Scientist: The target is a ferritin/DPS domain-containing protein from Eubacteriales: MTFEEKIKALNDLAIAWYSTSQADAIHEAIFRGQGLGKFADHCKEEAEEELEEAKKCTARVIALGGKPEYGFIPQEIHNDPKELLERWYKEFTEGGIASMNQLACSLADDAITRKMVEEFVAGEEGHCAWVAKHLAIIEKLGYDNYLLEMMDI

The starting nanobody, numbered sequentially along its chain, is: DVQLVESGGGLVQPGGSLRLSCAASGFTFNRGNMGWFRQAPGKEREFIGTISYYGKSEWYAVSEKGRFTISRDNSKNTLYLQMNSLRPEDTAVYYCARSGGGRFPFYFEYWGQGTLVTVSS

Predicted complex (target, then binder):
């Protein structure tokens, strides 16, 4: 990748993840308000992780001598855990994780940025596995029984 | 729903120019980056370039730098691809695409039907 391509890619990641961090903080509030505290806890963890990842991208832009960019990508907000799980699963499996893997491959000449992106890929695969398990549990137990397990009474 | 409709394809002689348009519509239009891709017969879909929705940032595949220019008109919800110095190797179906606006800015979720460009004498 050229210098300009790399800086743009890192800024695009940062803006996306600042944006999804806010969306997941909102999801935490929504699901905690519904009494689904275990699901809300996961949304909280995702919001915090996404914020840290966004900050790593911005820090790397600065370390490379690039200009950090400000922006926001409007996010869909879901009031139903199953809808959110299905949306996440679609993003992970229908090209999202693959696109991050391709970015890592394009960074052959920059070991520091490549390692950072490879760590992001590992994190996304972990989250994908979590989502897949939850969707499988919904299918096995039925949605109402799943929601009972996600409550914090 | 996001809808993307390409137009402006056709037959052009080598060395000629062509401008493609992509009309975009839907309630989530402001969500994500837009880009141009192409697919020649028997080949995989190839990235041409992208433009961010939030700013003026454009970038292109290295092989297409200097010949192709991406632009957008937000008042018309339209993306453009200006192609100059066309070669027979540029013969392909050209697709407009948009990212889903989620956590993967390089994953293009929405695609148009394509418009055919033929470069031949």
């Amino acid at each position: 990748m050229t210098f300009e391509e790399k800086i743009k890619a890192l800024n695009d990641l940062a803006i996306a993840w600042y944006s999804t961090s806010q969306a997941d903080a909102i999801h935490e509030a929504i699901f905690r308000g519904q009494g689904l505290g275990k699901f809300a806890d996961h949304c909280k963890e995702e919001a915090e992780e996404e914020l840290e990842e966004a900050k790593k991208c911005t820090a790397r832009v600065i370390a490379l001598g690039g200009k950090p960019e400000y922006g926001f990508i409007p996010q869909e907000i879901h009031n139903d855990p199953k809808e959110l799980l299905e949306r996440w699963y679609k993003e992970f499996t229908e090209g999202g994780i693959a696109s991050m893997n391709q970015l890592a491959c394009s960074l052959a000449d920059d070991a520091i940025t490549r390692k950072m992106v490879e760590e992001f890929v590992a994190g996304e695969e972990g989250h994908c596995a979590w989502v897949a398990k939850h969707l499988a549990i919904i299918e096995k137990l039925g949605y109402d029984n799943y929601l009972l397990e996600m409550m914090d009474i | 729903d996001v809808q993307l409709v390409e137009s402006g394809g056709g037959l052009v002689q080598p060395g000629g120019s062509l401008r493609l348009s992509c009309a975009a519509s839907g309630f989530t239009f402001n969500r994500g980056n837009m880009g141009w891709f192409r697919q020649a017969p028997g080949k995989e879909r190839e990235f041409i370039g992208t433009i961010s929705y939030y700013g003026k940032s454009e970038w292109y595949a290295v092989s297409e730098k200097g010949r192709f220019t991406i632009s957008r008109d937000n008042s018309k919800n339209t993306l453009y691809l200006q192609m100059n110095s066309l070669r027979p190797e540029d013969t392909a179906v050209y697709y407009c695409a948009r990212s889903g606006g989620g956590r993967f800015p390089f994953y293009f979720e929405y695609w148009g039907q394509g418009t055919l460009v033929t470069v031949s004498s």

Colleague: The structures and effects we discuss are computed predictions, plausible but not verified by measurement.

Scientist: Would a variant with tyrosine in place of the binder's Arg103, in CDR3, bind better or worse than the start?

Colleague: Neither; it is predicted to bind about the same. Arginine forms salt bridges with the target's Glu46, Glu50 and Glu124. Tyrosine trades these for hydrogen bonds to Asp24, Glu50 and Trp88 and packing against Thr20, apparently an even exchange. Arginine stays.

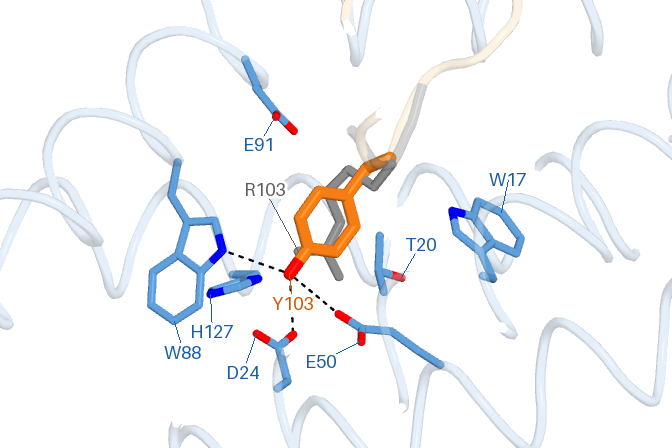
Tyrosine (orange) in place of Arg103 (gray), with target residues in blue, including Asp24, Glu50 and Trp88. Each close-up shows one of several predicted models, with close polar atoms joined by dashes; only those that persist from model to model count as bonds in the text.

Scientist: With phenylalanine in place of Arg103, would the binder lose grip?

Colleague: No, its modelled grip is about the same, so arginine remains. The ring lies against the target's Thr20, Trp88 and Phe92, and the backbone hydrogen bond to Trp17 persists. Packing may make up for the missing salt bridges.

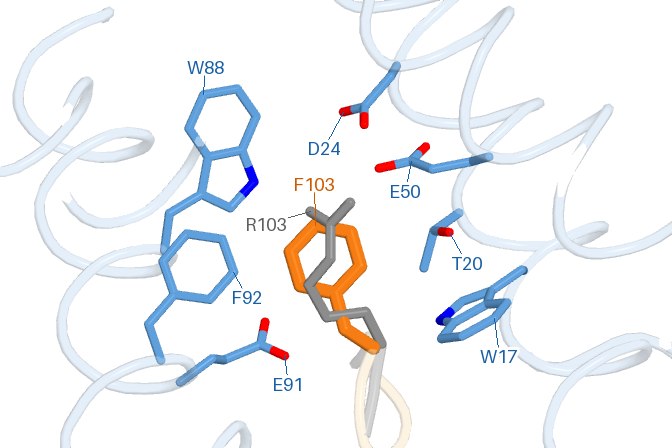
Phenylalanine in place of Arg103, with the target's Thr20, Trp88 and Phe92.

Scientist: Could serine in place of Gly55, in CDR2, weaken the interaction?

Colleague: Unlikely; it is expected to strengthen it. Glycine has no lasting contact, and serine only grazes the target's Glu69. Nearby, though, the binder's Ser52 gains hydrogen bonds to the target's Lys8 and Asp12, and the binder's Tyr54 gains one to Asp12's backbone. Serine, being less flexible, may settle the loop. It is carried forward.

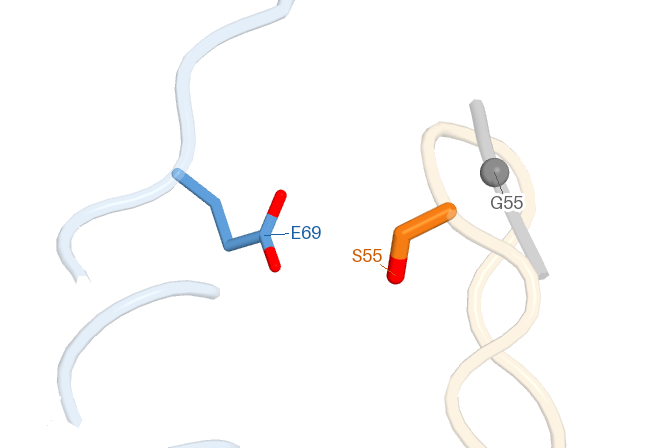
Serine in place of Gly55, with the target's Glu69.

Scientist: Histidine in place of Asn30, in CDR1: good idea or bad for binding?

Colleague: Neither, really. Predicted binding holds steady. Asparagine just brushes the target's Pro74 and histidine finds no regular partner, so this position seems to contribute little. Asparagine stays.

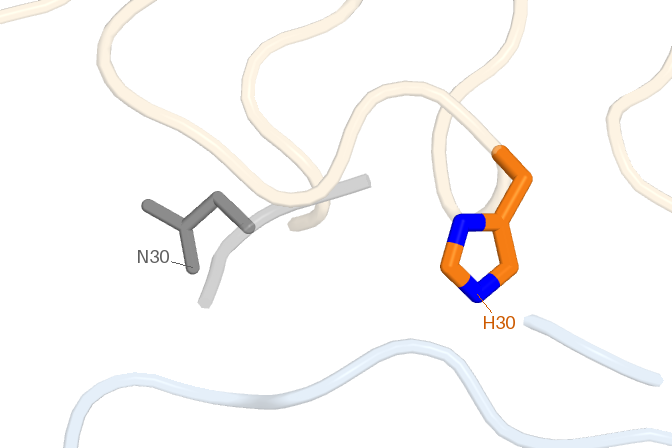
Histidine in place of Asn30, with the old binder overlaid on the new pose and no target residue near enough to draw.

Scientist: Would isoleucine in place of Glu109, in CDR3, bind better or worse than the best design so far?

Colleague: Far worse, by prediction. Glutamate forms salt bridges with the target's Arg87 and Lys90, whereas isoleucine makes no stable contact. Leaving that positive patch without a partner probably explains the drop. Glutamate is retained.

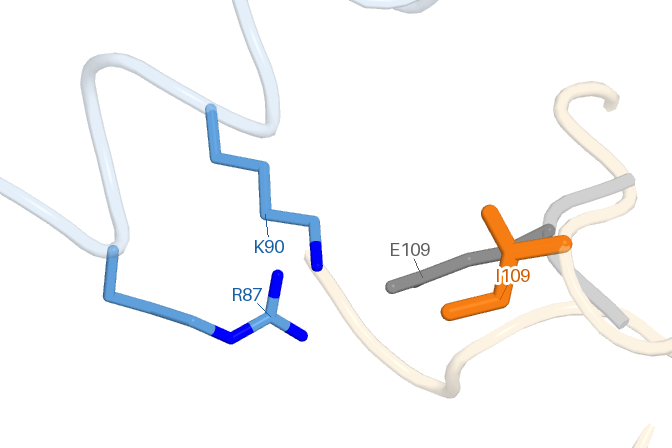
Isoleucine in place of Glu109, with the target's Arg87 and Lys90.

Scientist: Now that the binder has Ser55, would tyrosine in place of Arg103 loosen its grip?

Colleague: No, the computed grip is again about the same. Hydrogen bonds to the target's Asp24, Glu50 and Trp88 once more replace the salt bridges, and the change is set aside.

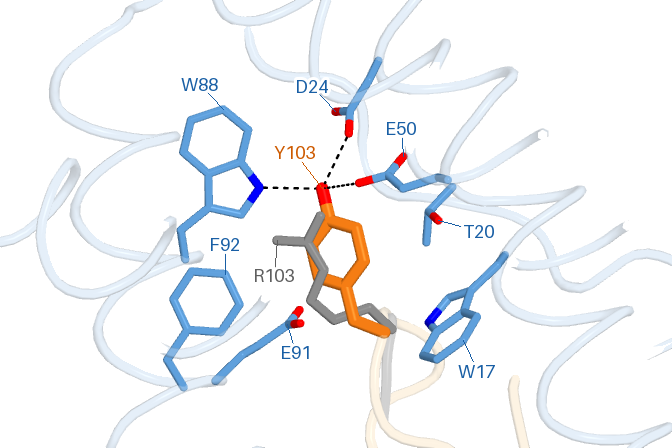
Tyrosine in place of Arg103, with the target's Trp17, Asp24, Glu50 and Trp88.

Scientist: Could serine in place of Gly100, in CDR3, weaken the interaction?

Colleague: Unlikely; the prediction is a stronger one. Glycine skims the target's Arg87, while serine lightly reaches Glu91 too. The backbone of the binder's Arg103 gains a hydrogen bond to that glutamate, and CDR2 both gains and loses contacts. No single contact clearly explains the benefit. Ser100 joins Ser55.

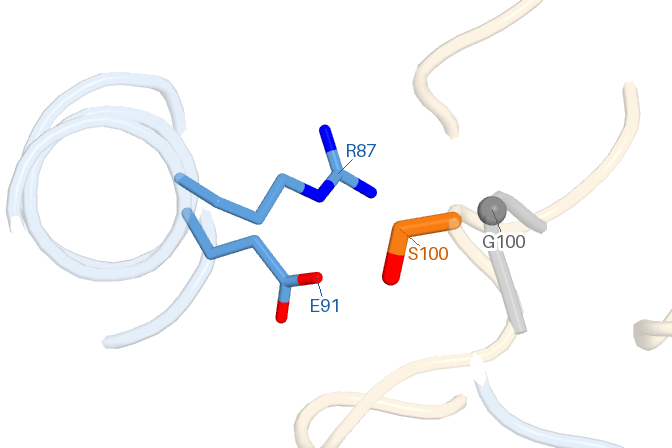
Serine in place of Gly100, with the target's Arg87 and Glu91.

Scientist: Arginine in place of Pro105, in CDR3: good idea or bad?

Colleague: Bad idea; predicted binding drops sharply. Proline nestles against the target's Asp12, Leu13 and Ala16, along a helix. With arginine the binder cannot be placed reliably, so its contacts are unknown. A long charged chain may fit poorly there, or the loop may need proline's rigidity. Proline stays.

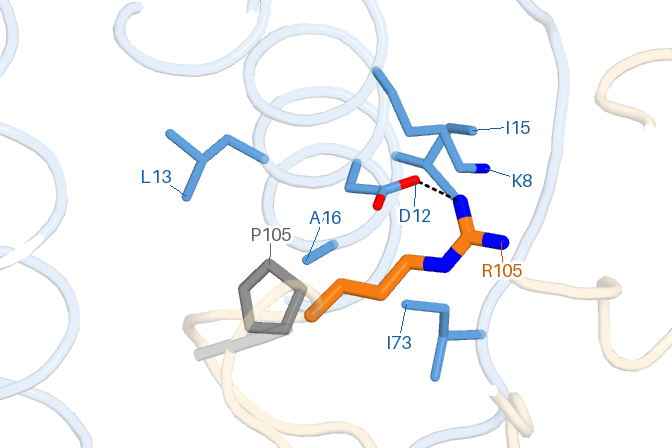
Arginine in place of Pro105, with the target's Asp12, Leu13 and Ala16.

Scientist: Would phenylalanine in place of Tyr107, in CDR3, bind better or worse than the best design so far?

Colleague: Neither; it is modelled as about equal. The ring still rests on the target's Glu94, Gly95 and Gly96, though packing against Glu91 and the hydrogen bond to Glu94's backbone disappear. The hydroxyl looks dispensable, but tyrosine remains.

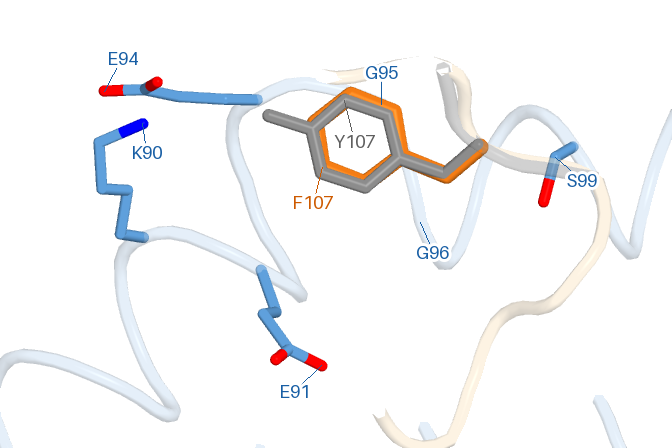
Phenylalanine in place of Tyr107, with the target's Glu94, Gly95 and Gly96.

Scientist: With tryptophan in place of Glu109, would the binder lose grip?

Colleague: Yes, its grip is expected to loosen. Tryptophan lies against the target's Arg87, Lys90 and Glu91, but cannot form glutamate's salt bridges. Bulk seems a poor substitute for complementary charge here, and glutamate stays.

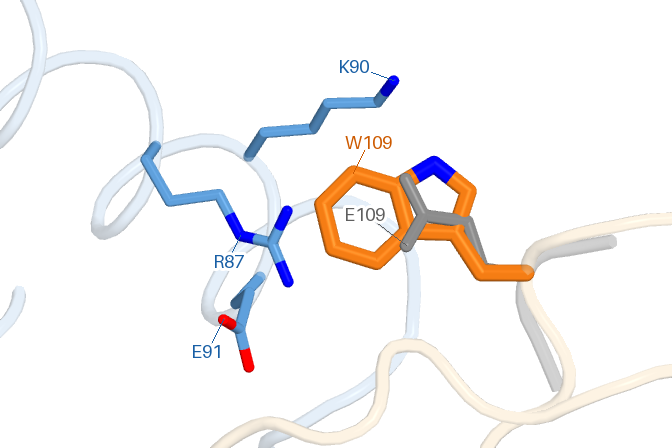
Tryptophan in place of Glu109, with the target's Arg87, Lys90 and Glu91.

Scientist: Could glutamate in place of the binder's Thr50, in CDR2, weaken the interaction?

Colleague: Unlikely; it is predicted to strengthen it. Threonine scarcely reaches the target's Lys8, while the longer glutamate packs against it and forms a salt bridge. That apparently outweighs the nearby negative charge of the target's Asp12 and the loss of the binder's Ser52 hydrogen bonds. The change is kept, alongside both serines.

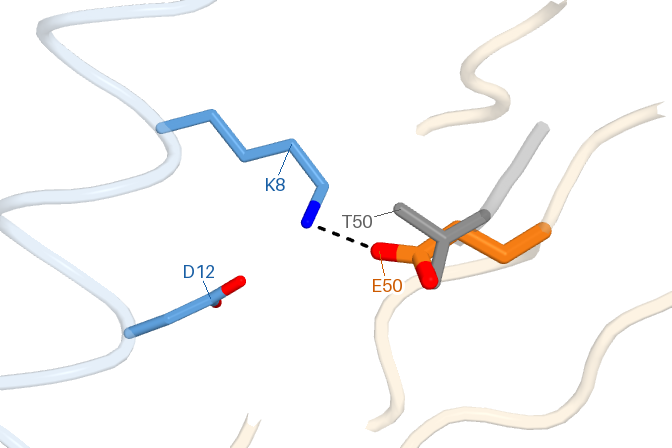
Glutamate in place of Thr50, with the target's Lys8 and Asp12.

Scientist: Aspartate in place of the binder's Tyr107: good idea or bad?

Colleague: Bad idea; computed binding drops. Aspartate still touches the target's Gly95 and Gly96 and bonds to the latter's backbone, but loses Glu94. The binder's Ser100 also loses a hydrogen bond it now makes to the target's Glu91. Removing the ring and adding an acid near these glutamates may both hurt. Tyrosine stays.

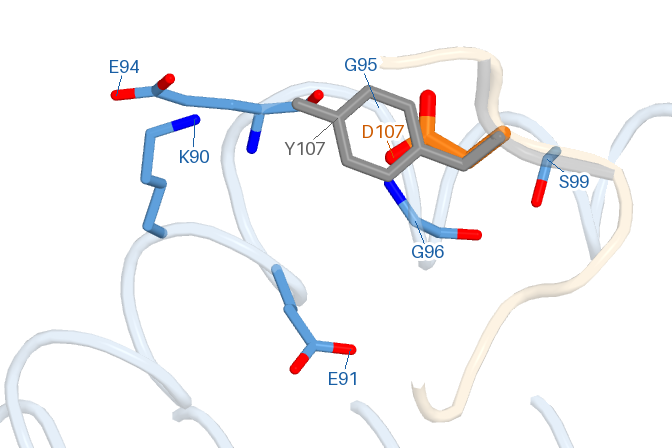
Aspartate in place of Tyr107, with the target's Glu91, Glu94, Gly95 and Gly96.

Scientist: Would arginine in place of Tyr54, in CDR2, bind better or worse than the best design so far?

Colleague: Worse, as modelled. Tyrosine hydrogen-bonds to the target's Asp12 and packs against Asp12, Ile15 and Glu69. Arginine instead forms salt bridges with both acids, a reminder that new charge pairs need not help. Tyrosine is retained.

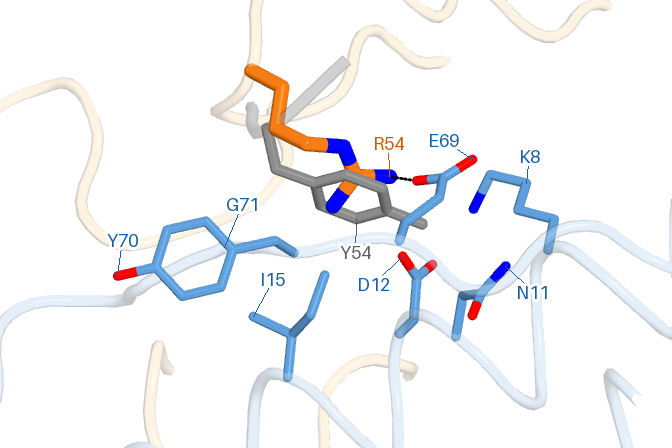
Arginine in place of Tyr54, with the target's Asp12, Ile15 and Glu69.

Scientist: With alanine in place of Ser100, would the binder lose grip?

Colleague: Yes, its predicted grip loosens greatly. Alanine lacks the hydroxyl that bonds to the target's Glu91, and merely grazes Arg87. Since serine also beats glycine, that hydroxyl probably matters. Serine stays.

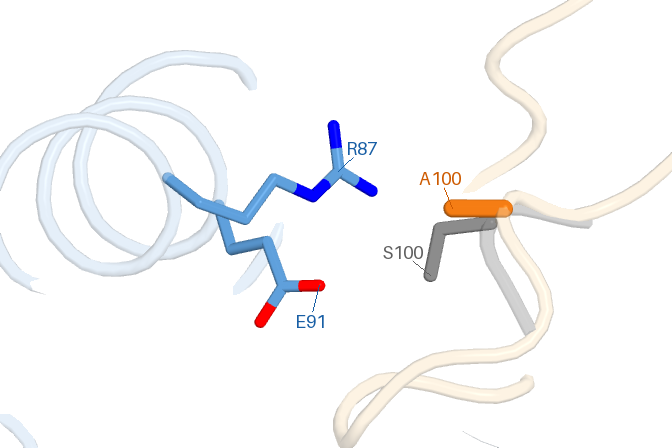
Alanine in place of Ser100, with the target's Arg87 and Glu91.

Scientist: Could aspartate in place of the binder's Tyr54 weaken the interaction?

Colleague: Unlikely; it is expected to stay similar. Aspartate gives up tyrosine's contacts with the target's Asp12, Ile15 and Glu69, although the binder's Tyr53 picks up Ile15. The contacts don't really explain why this is tolerated when arginine is not. Tyrosine remains.

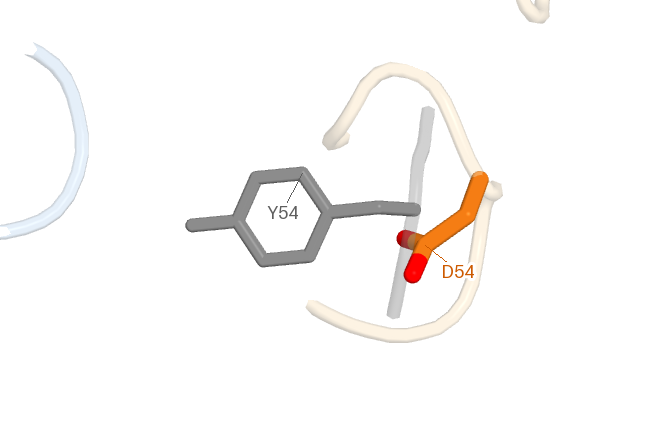
Aspartate in place of Tyr54, with the old binder overlaid on the new pose and no target residue near enough to draw.

Scientist: Leucine in place of the binder's Arg103: good idea or bad?

Colleague: Neither; modelled binding holds steady, and arginine stays. Leucine loses the salt bridges but sits against the target's Thr20 and Phe92. Every residue tried here keeps the backbone hydrogen bond to Trp17, which may help explain the tolerance.

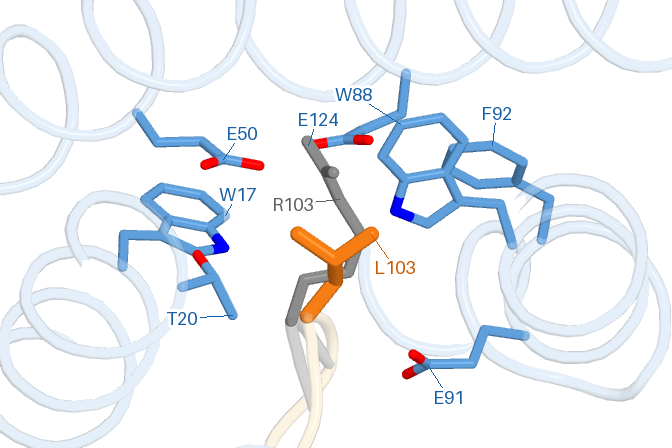
Leucine in place of Arg103, with the target's Trp17, Thr20 and Phe92.

Scientist: With the binder's Glu50 now present, would phenylalanine in place of Tyr107 bind better or worse?

Colleague: Again, the prediction is about the same. The hydrogen bond goes while the ring still covers the target's Glu94, Gly95 and Gly96, suggesting that packing is what counts. Tyrosine stays.

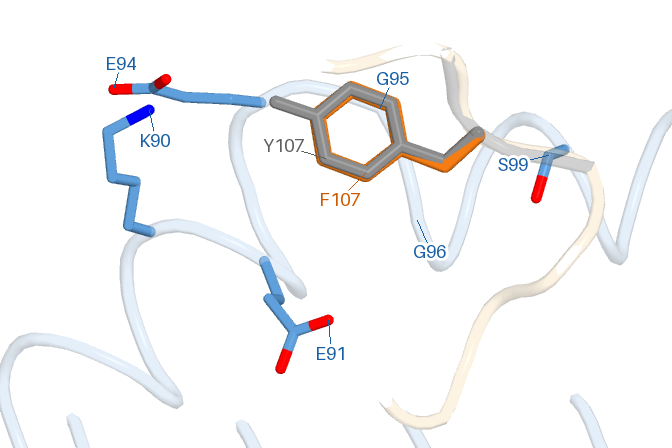
Phenylalanine in place of Tyr107, with the target's Glu91, Glu94, Gly95 and Gly96.

Scientist: With leucine in place of Phe104, in CDR3, would the binder lose grip?

Colleague: Yes, its computed grip loosens drastically. Phenylalanine sits among the target's Glu91, Phe92, Gly96, Ile97, Met100 and Glu124. The leucine variant has no trustworthy pose to inspect, but a smaller, branched side chain plausibly underfills this partly hydrophobic pocket. Phenylalanine is retained.

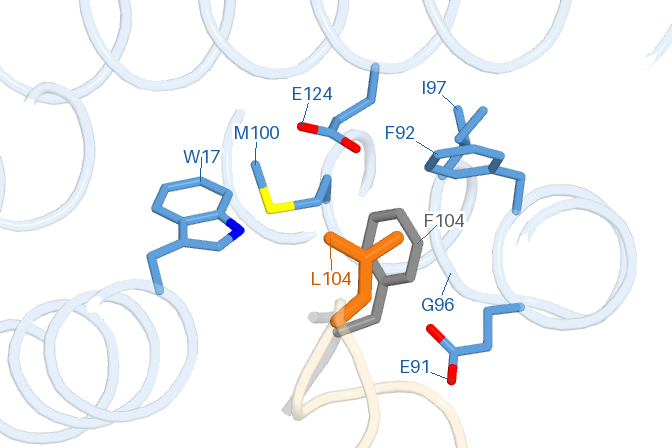
Leucine in place of Phe104, with the target's Phe92, Ile97 and Met100.

Scientist: Which design comes out best overall?

Colleague: The one with glutamate in place of Thr50 and serines in place of Gly55 and Gly100. It is predicted to bind far better than the start, with a confidently modelled interface: DVQLVESGGGLVQPGGSLRLSCAASGFTFNRGNMGWFRQAPGKEREFIGEISYYSKSEWYAVSEKGRFTISRDNSKNTLYLQMNSLRPEDTAVYYCARSSGGRFPFYFEYWGQGTLVTVSS

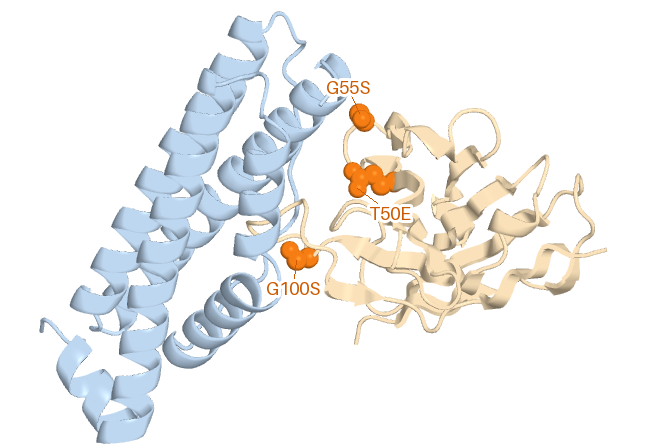
The whole final complex, with the target pale blue, the binder pale orange and the side chains that differ from the start as orange spheres.

Scientist: So what does this target want from a binder?

Colleague: In CDR3, the predictions favor phenylalanine at 104 for the pocket around the target's Phe92 and Met100, proline at 105 against its Leu13 and Ala16, and an aromatic ring at 107 over its Gly95 and Gly96. They also favor serine at 100 for the target's Glu91, and glutamate at 109 for its Arg87 and Lys90. In CDR2, they favor glutamate at 50, facing the target's Lys8, and serine at 55.

Binder position 103 accepts arginine, tyrosine, phenylalanine or leucine, and 30 accepts asparagine or histidine. The predictions argue against arginine at 54 or 105, aspartate at 107, a hydrophobic residue at 109, shrinking 104 to leucine, and removing the hydroxyl at 100.